# Designing a minibinder against a CAP domain-containing protein

The target is a CAP domain-containing protein from Streptomycetaceae, possibly just one domain of it.

Target sequence: MSRRRFLEDCVVRLVNQERETAGLAALPTEERLRQSSRTHSEAMAVRDFFAHLDPDGTSPADRMRVAGHPFPGAENMAVHLPNALEVVRAWMASPGHRVNILGPDFRAIGAGLFRERGDRLGWWTQNFGYV

Starting binder sequence: MRAREVLDRLRYLTRVLGKFISEMEGGNPFDPETKIMIVDNEVEDDEEVLKRFERRARRLGADDRELRREFERYLRRFRRDFRRLKRLQRRLRR

This is the structural model for those sequences.
Amino acid sequence: MSRRRFLEDCVVRLVNQERETAGLAALPTEERLRQSSRTHSEAMAVRDFFAHLDPDGTSPADRMRVAGHPFPGAENMAVHLPNALEVVRAWMASPGHRVNILGPDFRAIGAGLFRERGDRLGWWTQNFGYV
Amino acid sequence: MRAREVLDRLRYLTRVLGKFISEMEGGNPFDPETKIMIVDNEVEDDEEVLKRFERRARRLGADDRELRREFERYLRRFRRDFRRLKRLQRRLRR
Repeated sequence: MSRRRFLEDCVVRLVNQERETAGLAALPTEERLRQSSRTHSEAMAVRDFFAHLDPDGTSPADRMRVAGHPFPGAENMAVHLPNALEVVRAWMASPGHRVNILGPDFRAIGAGLFRERGDRLGWWTQNFGYV
Repeated sequence: MRAREVLDRLRYLTRVLGKFISEMEGGNPFDPETKIMIVDNEVEDDEEVLKRFERRARRLGADDRELRREFERYLRRFRRDFRRLKRLQRRLRR
């Protein structure tokens, strides 16, 4: 397993621990949501922006549909964080991000990490889907 | 990257490493196998961080005396915490 994939899986495990504490079902990783999350993390790093919308107006739902996921949900993102614990901690400390992690109607999740070669700090995206 | 920015990066990563160790030693909900994997990964990442900053410290000039002193102070803290992380890794593996 690559370190990229391992760190992405750690984000999902940490999210599911938060969901369990809140009495919610764990979300399985859905690989198309991993792909849409990876796409956005890389786009933000390479094109030097930090927003849900790409500079050309592409939305999180657009990215999830392009990856093949049929029922897009929500997105959280973070930048310049070095590991999965910091990322999930930051999202849980933020009401807008926490509400997505604890969304009772989501059925799937994917996390995507991008790190430039030699950089400890990463770009992190998580996408949630209804199926 | 400018020397002040490198120092700020080191200060930040030192703080993060300390929080990581506290999280792994505290009441986190990870099962033992997951904890071992997470700690192993962090050791690899932070070993590279330490190597990079040790190389950078050797390149700080005499004219940056105060900056070099601050850098060396935080590098000592990072080394100390990295040794703590390595002890945690060994403890988790028995």

All structures and outcomes here come from computation, not from measurement.

## The second helix and the loop before it

The first trial, I38L, raises predicted affinity. In the binder's second helix, Ile38 lies against target Cys10, whereas Leu38 reaches target Leu14. Leucine branches farther from the backbone, which may suit this nonpolar patch, although two contacts from the binder's first helix are lost. The variant becomes the working design.

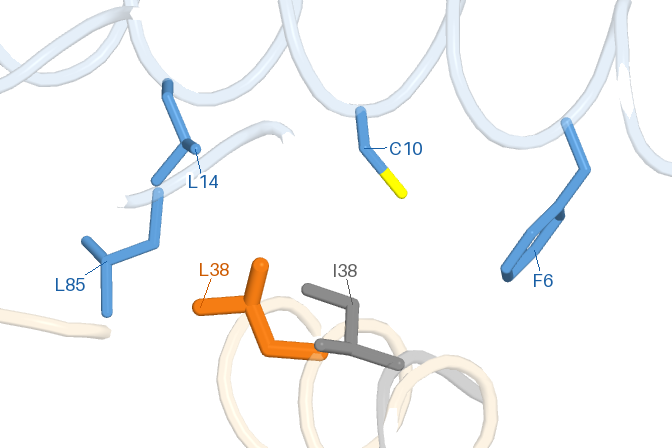
I38L near target Cys10 and Leu14, with the old side chain gray, the new one orange and target residues blue. Each close-up shows one of several predicted models, with close polar atoms joined by dashes; the description keeps to bonds found in a majority of the models.

With D45F, the binder scores far below the working design. Asp45, in the same helix, forms salt bridges with target Arg3, Arg115 and Arg120. Phenylalanine cannot balance these positive charges, which probably explains why the variant has no reliable modelled position. Asp45 stays.

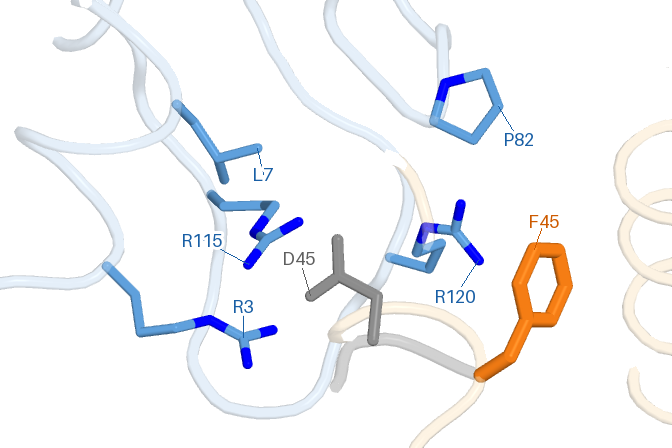
D45F, laid onto the earlier design's pose, near target Arg3, Arg115 and Arg120.

The pair L13K/D31H is far less likely to bind, by the model, and is dropped. Binder Leu13, in the first helix, rests against target Arg120, and loop residue Asp31 hydrogen-bonds to target Gln17. The variant cannot be placed with confidence. Lysine may be repelled by Arg120, but the two effects cannot be separated.

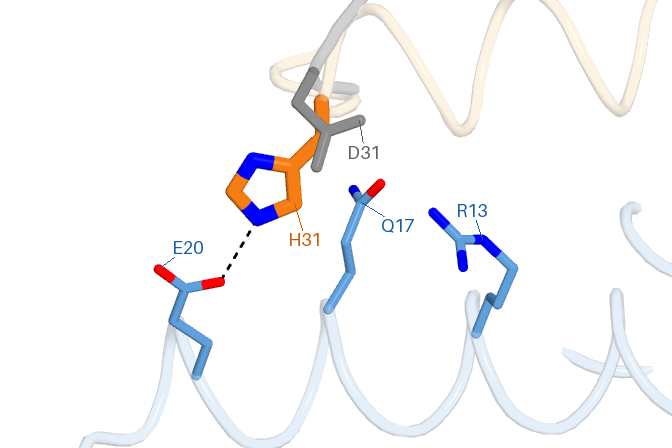
D31H near target Arg13, Gln17 and Glu20.

## The aromatic side chain of the first helix

Y12R lowers predicted affinity. Binder Tyr12 lies against target Leu121; Arg12 instead contacts target His80 and hydrogen-bonds to its backbone. The new bond apparently does not repay the loss of a ring on a nonpolar surface, and tyrosine is retained.

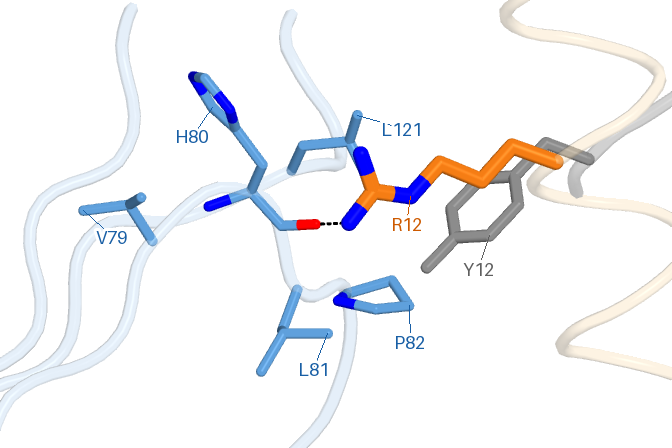
Y12R near target His80, Pro82 and Leu121.

Y12F scores level with the working design, which stays unchanged. The ring's contact shifts from target Leu121 to Pro82, while other contacts come and go. The tyrosine hydroxyl seems dispensable.

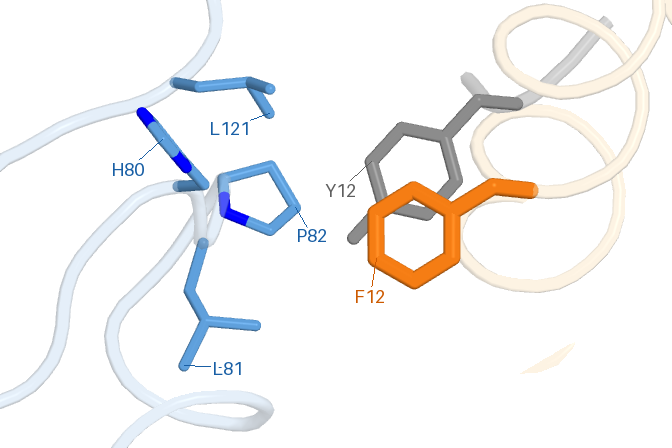
Y12F near target Pro82 and Leu121.

## Along the second helix

Predicted affinity falls with N41D. Binder Asn41 sits against target Phe6 and Leu7, while the aspartate variant has no dependable pose. A charge may be costly beside these nonpolar side chains, and the replacement is discarded.

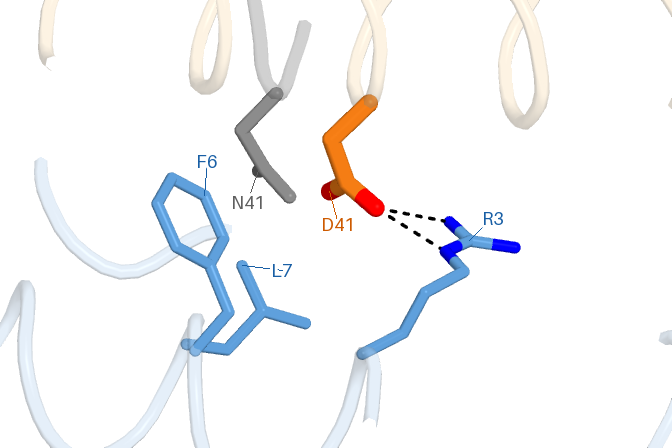
N41D near target Arg3, Phe6 and Leu7.

V49T scores far above the working design and takes its place. Binder Val49 simply leans on target Arg120. Threonine has nearly the same shape, but its hydroxyl makes a hydrogen bond to that arginine, a plausible source of the gain. Binder Leu13 also picks up a contact with target Pro82.

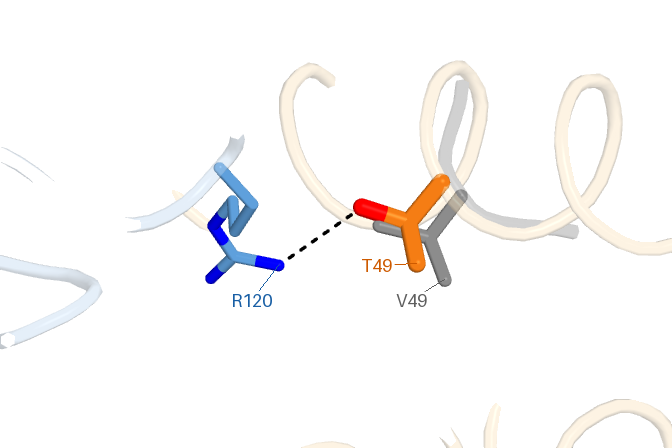
V49T beside target Arg120.

N41L makes binding far less likely, by the model. Leucine preserves the contacts with target Phe6 and Leu7, but loses the hydrogen bonds that binder Asn41 makes to target Arg3 in the working design. Together with N41D, this suggests that the site prefers a side chain both polar and neutral. Asn41 remains.

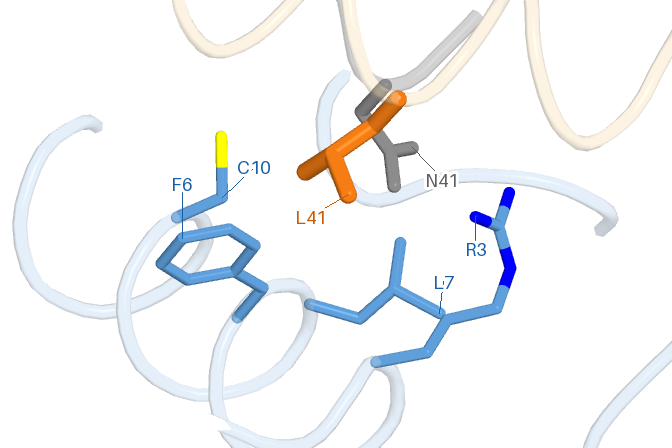
N41L near target Arg3, Phe6 and Leu7.

## The first helix opposite target Glu86 and Pro82

With K19R/F71M, predicted affinity rises, and both replacements enter the working design. Binder Arg19 preserves the lysine's salt bridge to target Glu86, though it lies near the like-charged target Arg89. Position 71, in the binder's third helix, has no lasting target contact with either residue. The contacts do not explain the gain, and neither replacement can be credited alone.

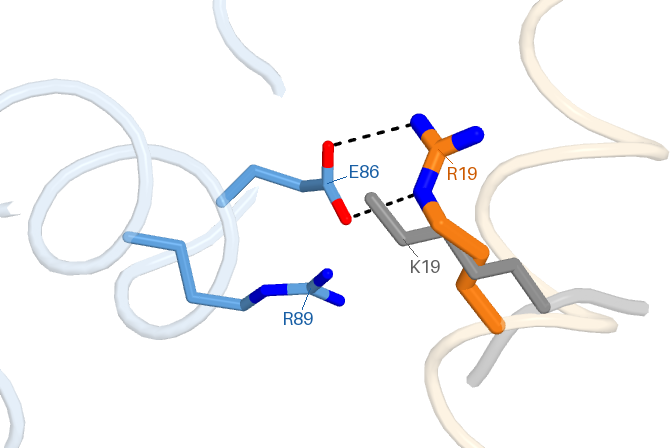
K19R near target Glu86 and Arg89.

R19W sends predicted affinity sharply down and is not kept. Tryptophan lies against target Glu86 and Arg89 but cannot form the salt bridge. Pairing with Glu86 appears to matter more than covering the surface or removing a positive charge near Arg89.

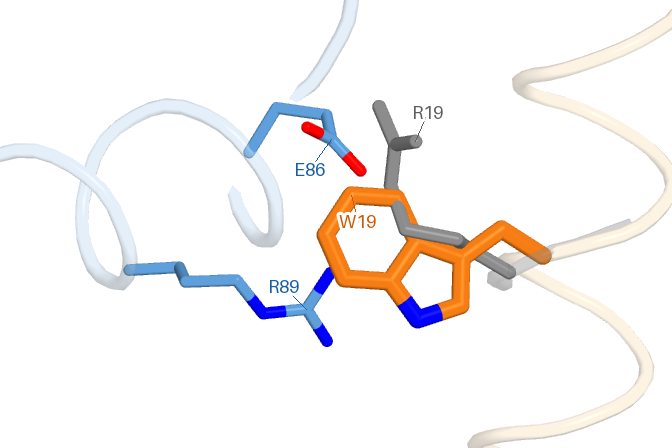
R19W near target Glu86 and Arg89.

Y12F, now made in the updated working design, leaves predicted affinity about the same. Both rings contact target Pro82 and Leu121, again suggesting that the hydroxyl adds little. Tyr12 stays.

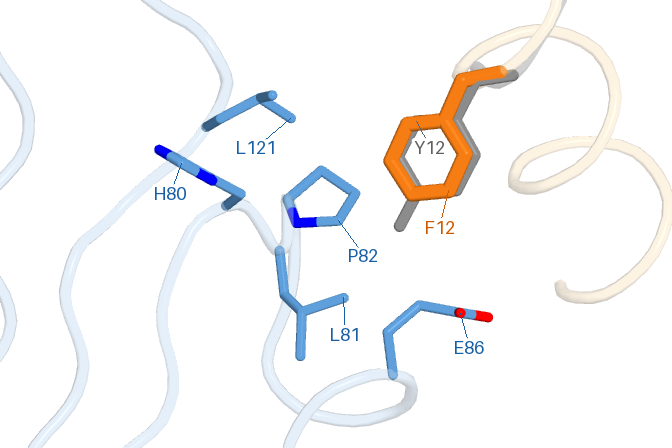
Y12F beside target Pro82 and Leu121.

## The edges of the interface

E48D scores on a par with the working design and is not adopted. Either acid, in the binder's second helix, forms a salt bridge with target Arg3. The flexible arginine can presumably accommodate the shorter partner.

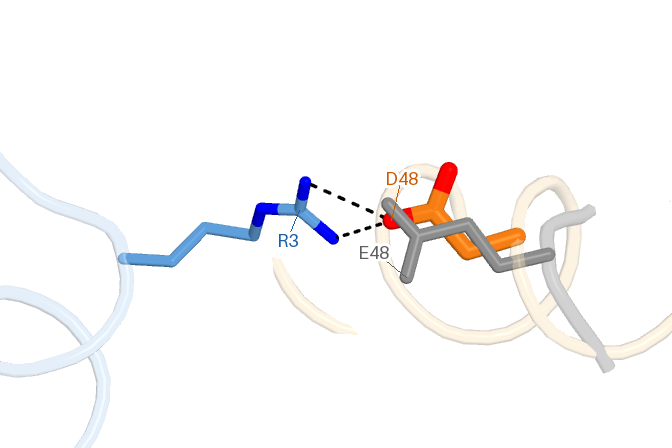
E48D beside target Arg3.

The R9S variant is less likely to bind, by the model. Arg9, in the binder's first helix, forms a salt bridge with target Asp119 and lies along target Leu121. Short, neutral serine does neither, and binder Glu48 and Arg52 also lose contacts. Both reach and charge probably help, so Arg9 is retained.

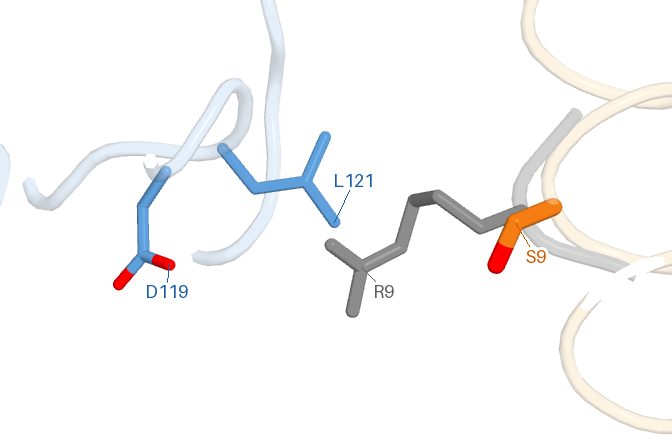
R9S near target Asp119 and Leu121.

R4Q/P29G makes no appreciable difference to predicted affinity and is left out. Position 4, in the binder's first helix, has no persistent target contact before or after. In the binder's loop, proline and glycine alike only graze target Gln17, so there seems little to lose.

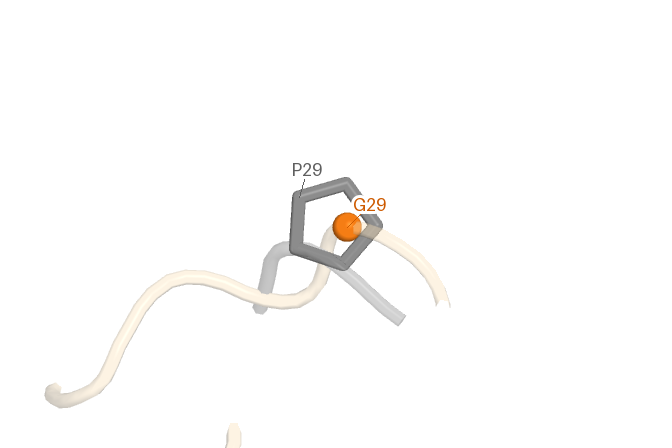
P29G, with no target residue close enough to be drawn.

## Across both helices and the connecting loop

Y12V/L38K scores far below the working design and is rejected. Binder Tyr12 covers target Pro82 and Leu121, and Leu38 meets target Cys10 and Leu14; the variant has no trustworthy pose. Removing the ring and putting a charge on a nonpolar patch could each do harm, but their shares are unknown.

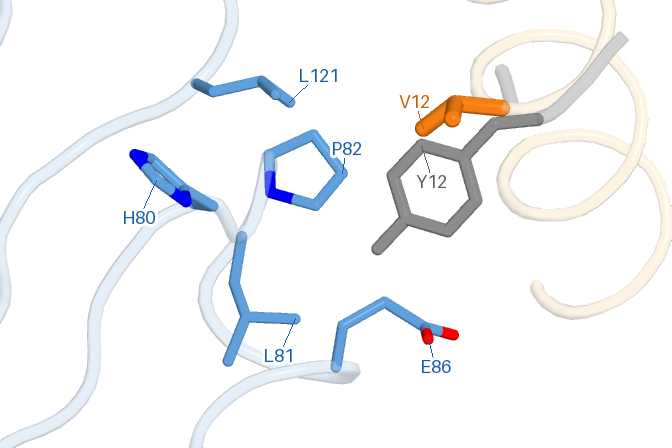
Y12V, laid onto the earlier design's pose, near target Pro82 and Leu121.

Predicted affinity falls steeply with L13D/D45E, which is also set aside. Binder Asp13 loses the leucine's contacts with target Pro82 and Arg120, while Glu45 maintains the salt bridges to target Arg3, Arg115 and Arg120. That points toward position 13, but contacts elsewhere in the second helix also disappear, and the longer acid may contribute.

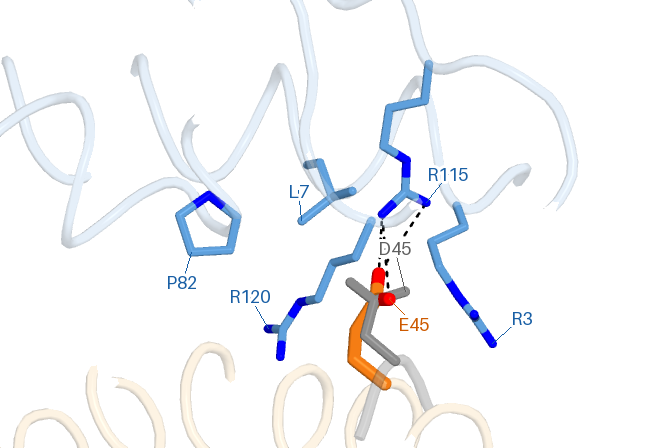
D45E near target Arg3, Arg115 and Arg120.

By the model, E42R/D46E is far less likely to bind. Glu42, in the binder's second helix, hydrogen-bonds to target Asn83 and forms a salt bridge with target Arg120. Arg42 loses both and brings a like charge near Arg120, whereas binder Glu46 preserves the aspartate's bridge to it. Charge reversal is the likelier cause, though it is not tested alone. Neither replacement is kept.

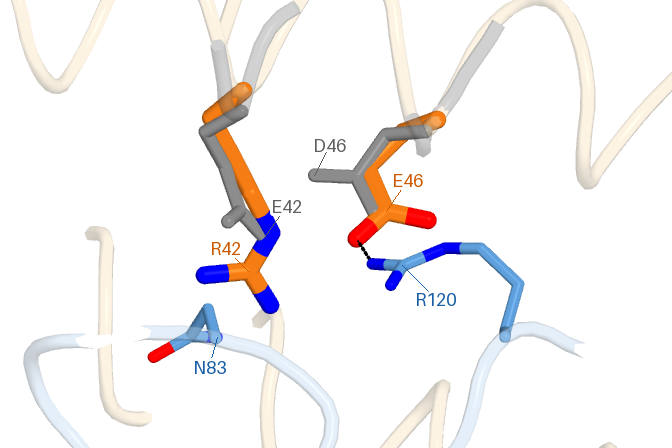
E42R/D46E near target Asn83 and Arg120.

P29G by itself scores about even with the working design. Either loop residue only brushes target Gln17, and binder Thr34 gains a contact there without evident benefit. The proline's rigidity seems unimportant, but it stays.

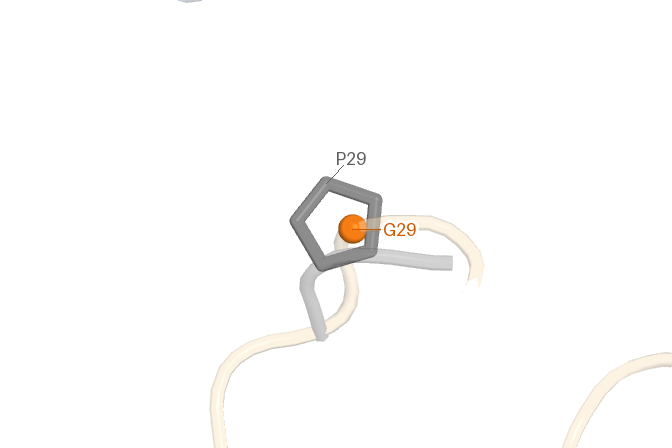
P29G shown alone, as no target residue is near enough to draw.

## The complete interface

The best design carries K19R/I38L/V49T/F71M. It scores far above the starting binder, and its interface is predicted with confidence.

Final binder sequence: MRAREVLDRLRYLTRVLGRFISEMEGGNPFDPETKIMLVDNEVEDDEETLKRFERRARRLGADDRELRREMERYLRRFRRDFRRLKRLQRRLRR

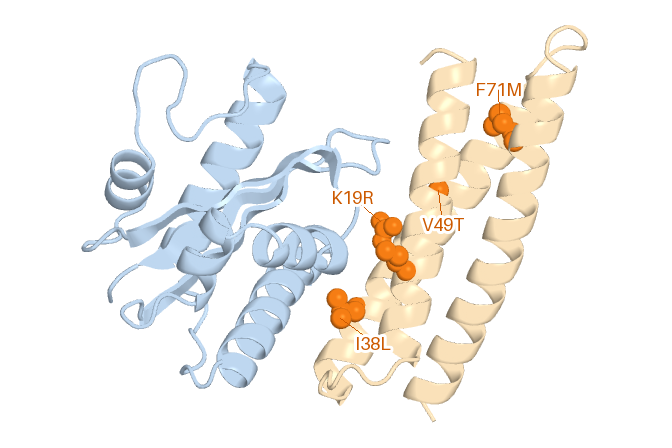
The final complex, with the target pale blue, the binder pale orange and side chains that differ from the start as orange spheres.

The predictions favor acidic and polar groups facing the target's arginines. Binder Asp45 bridges target Arg3, Arg115 and Arg120, while Glu42, Asp46 and the hydroxyl of Thr49 also engage Arg120. Binder position 48 accepts either acid, and position 41 does best with the neutral amide of asparagine.

They also favor nonpolar side chains on the nonpolar patches: binder Leu38 against target Cys10 and Leu14, a tyrosine or phenylalanine at binder position 12 over target Pro82 and Leu121, and binder Leu13 beside target Pro82. Long, positive side chains at binder positions 9 and 19 pair with target Asp119 and Glu86. Binder positions 4 and 29 appear tolerant.

The models argue against trading the salt bridges at binder positions 9, 19 and 45 for neutral side chains, and against aspartate or leucine at 41 or arginine at 12. With less certainty, since the evidence comes from paired replacements, they also disfavor a charge at 13 or 38 and a positive side chain facing target Arg120.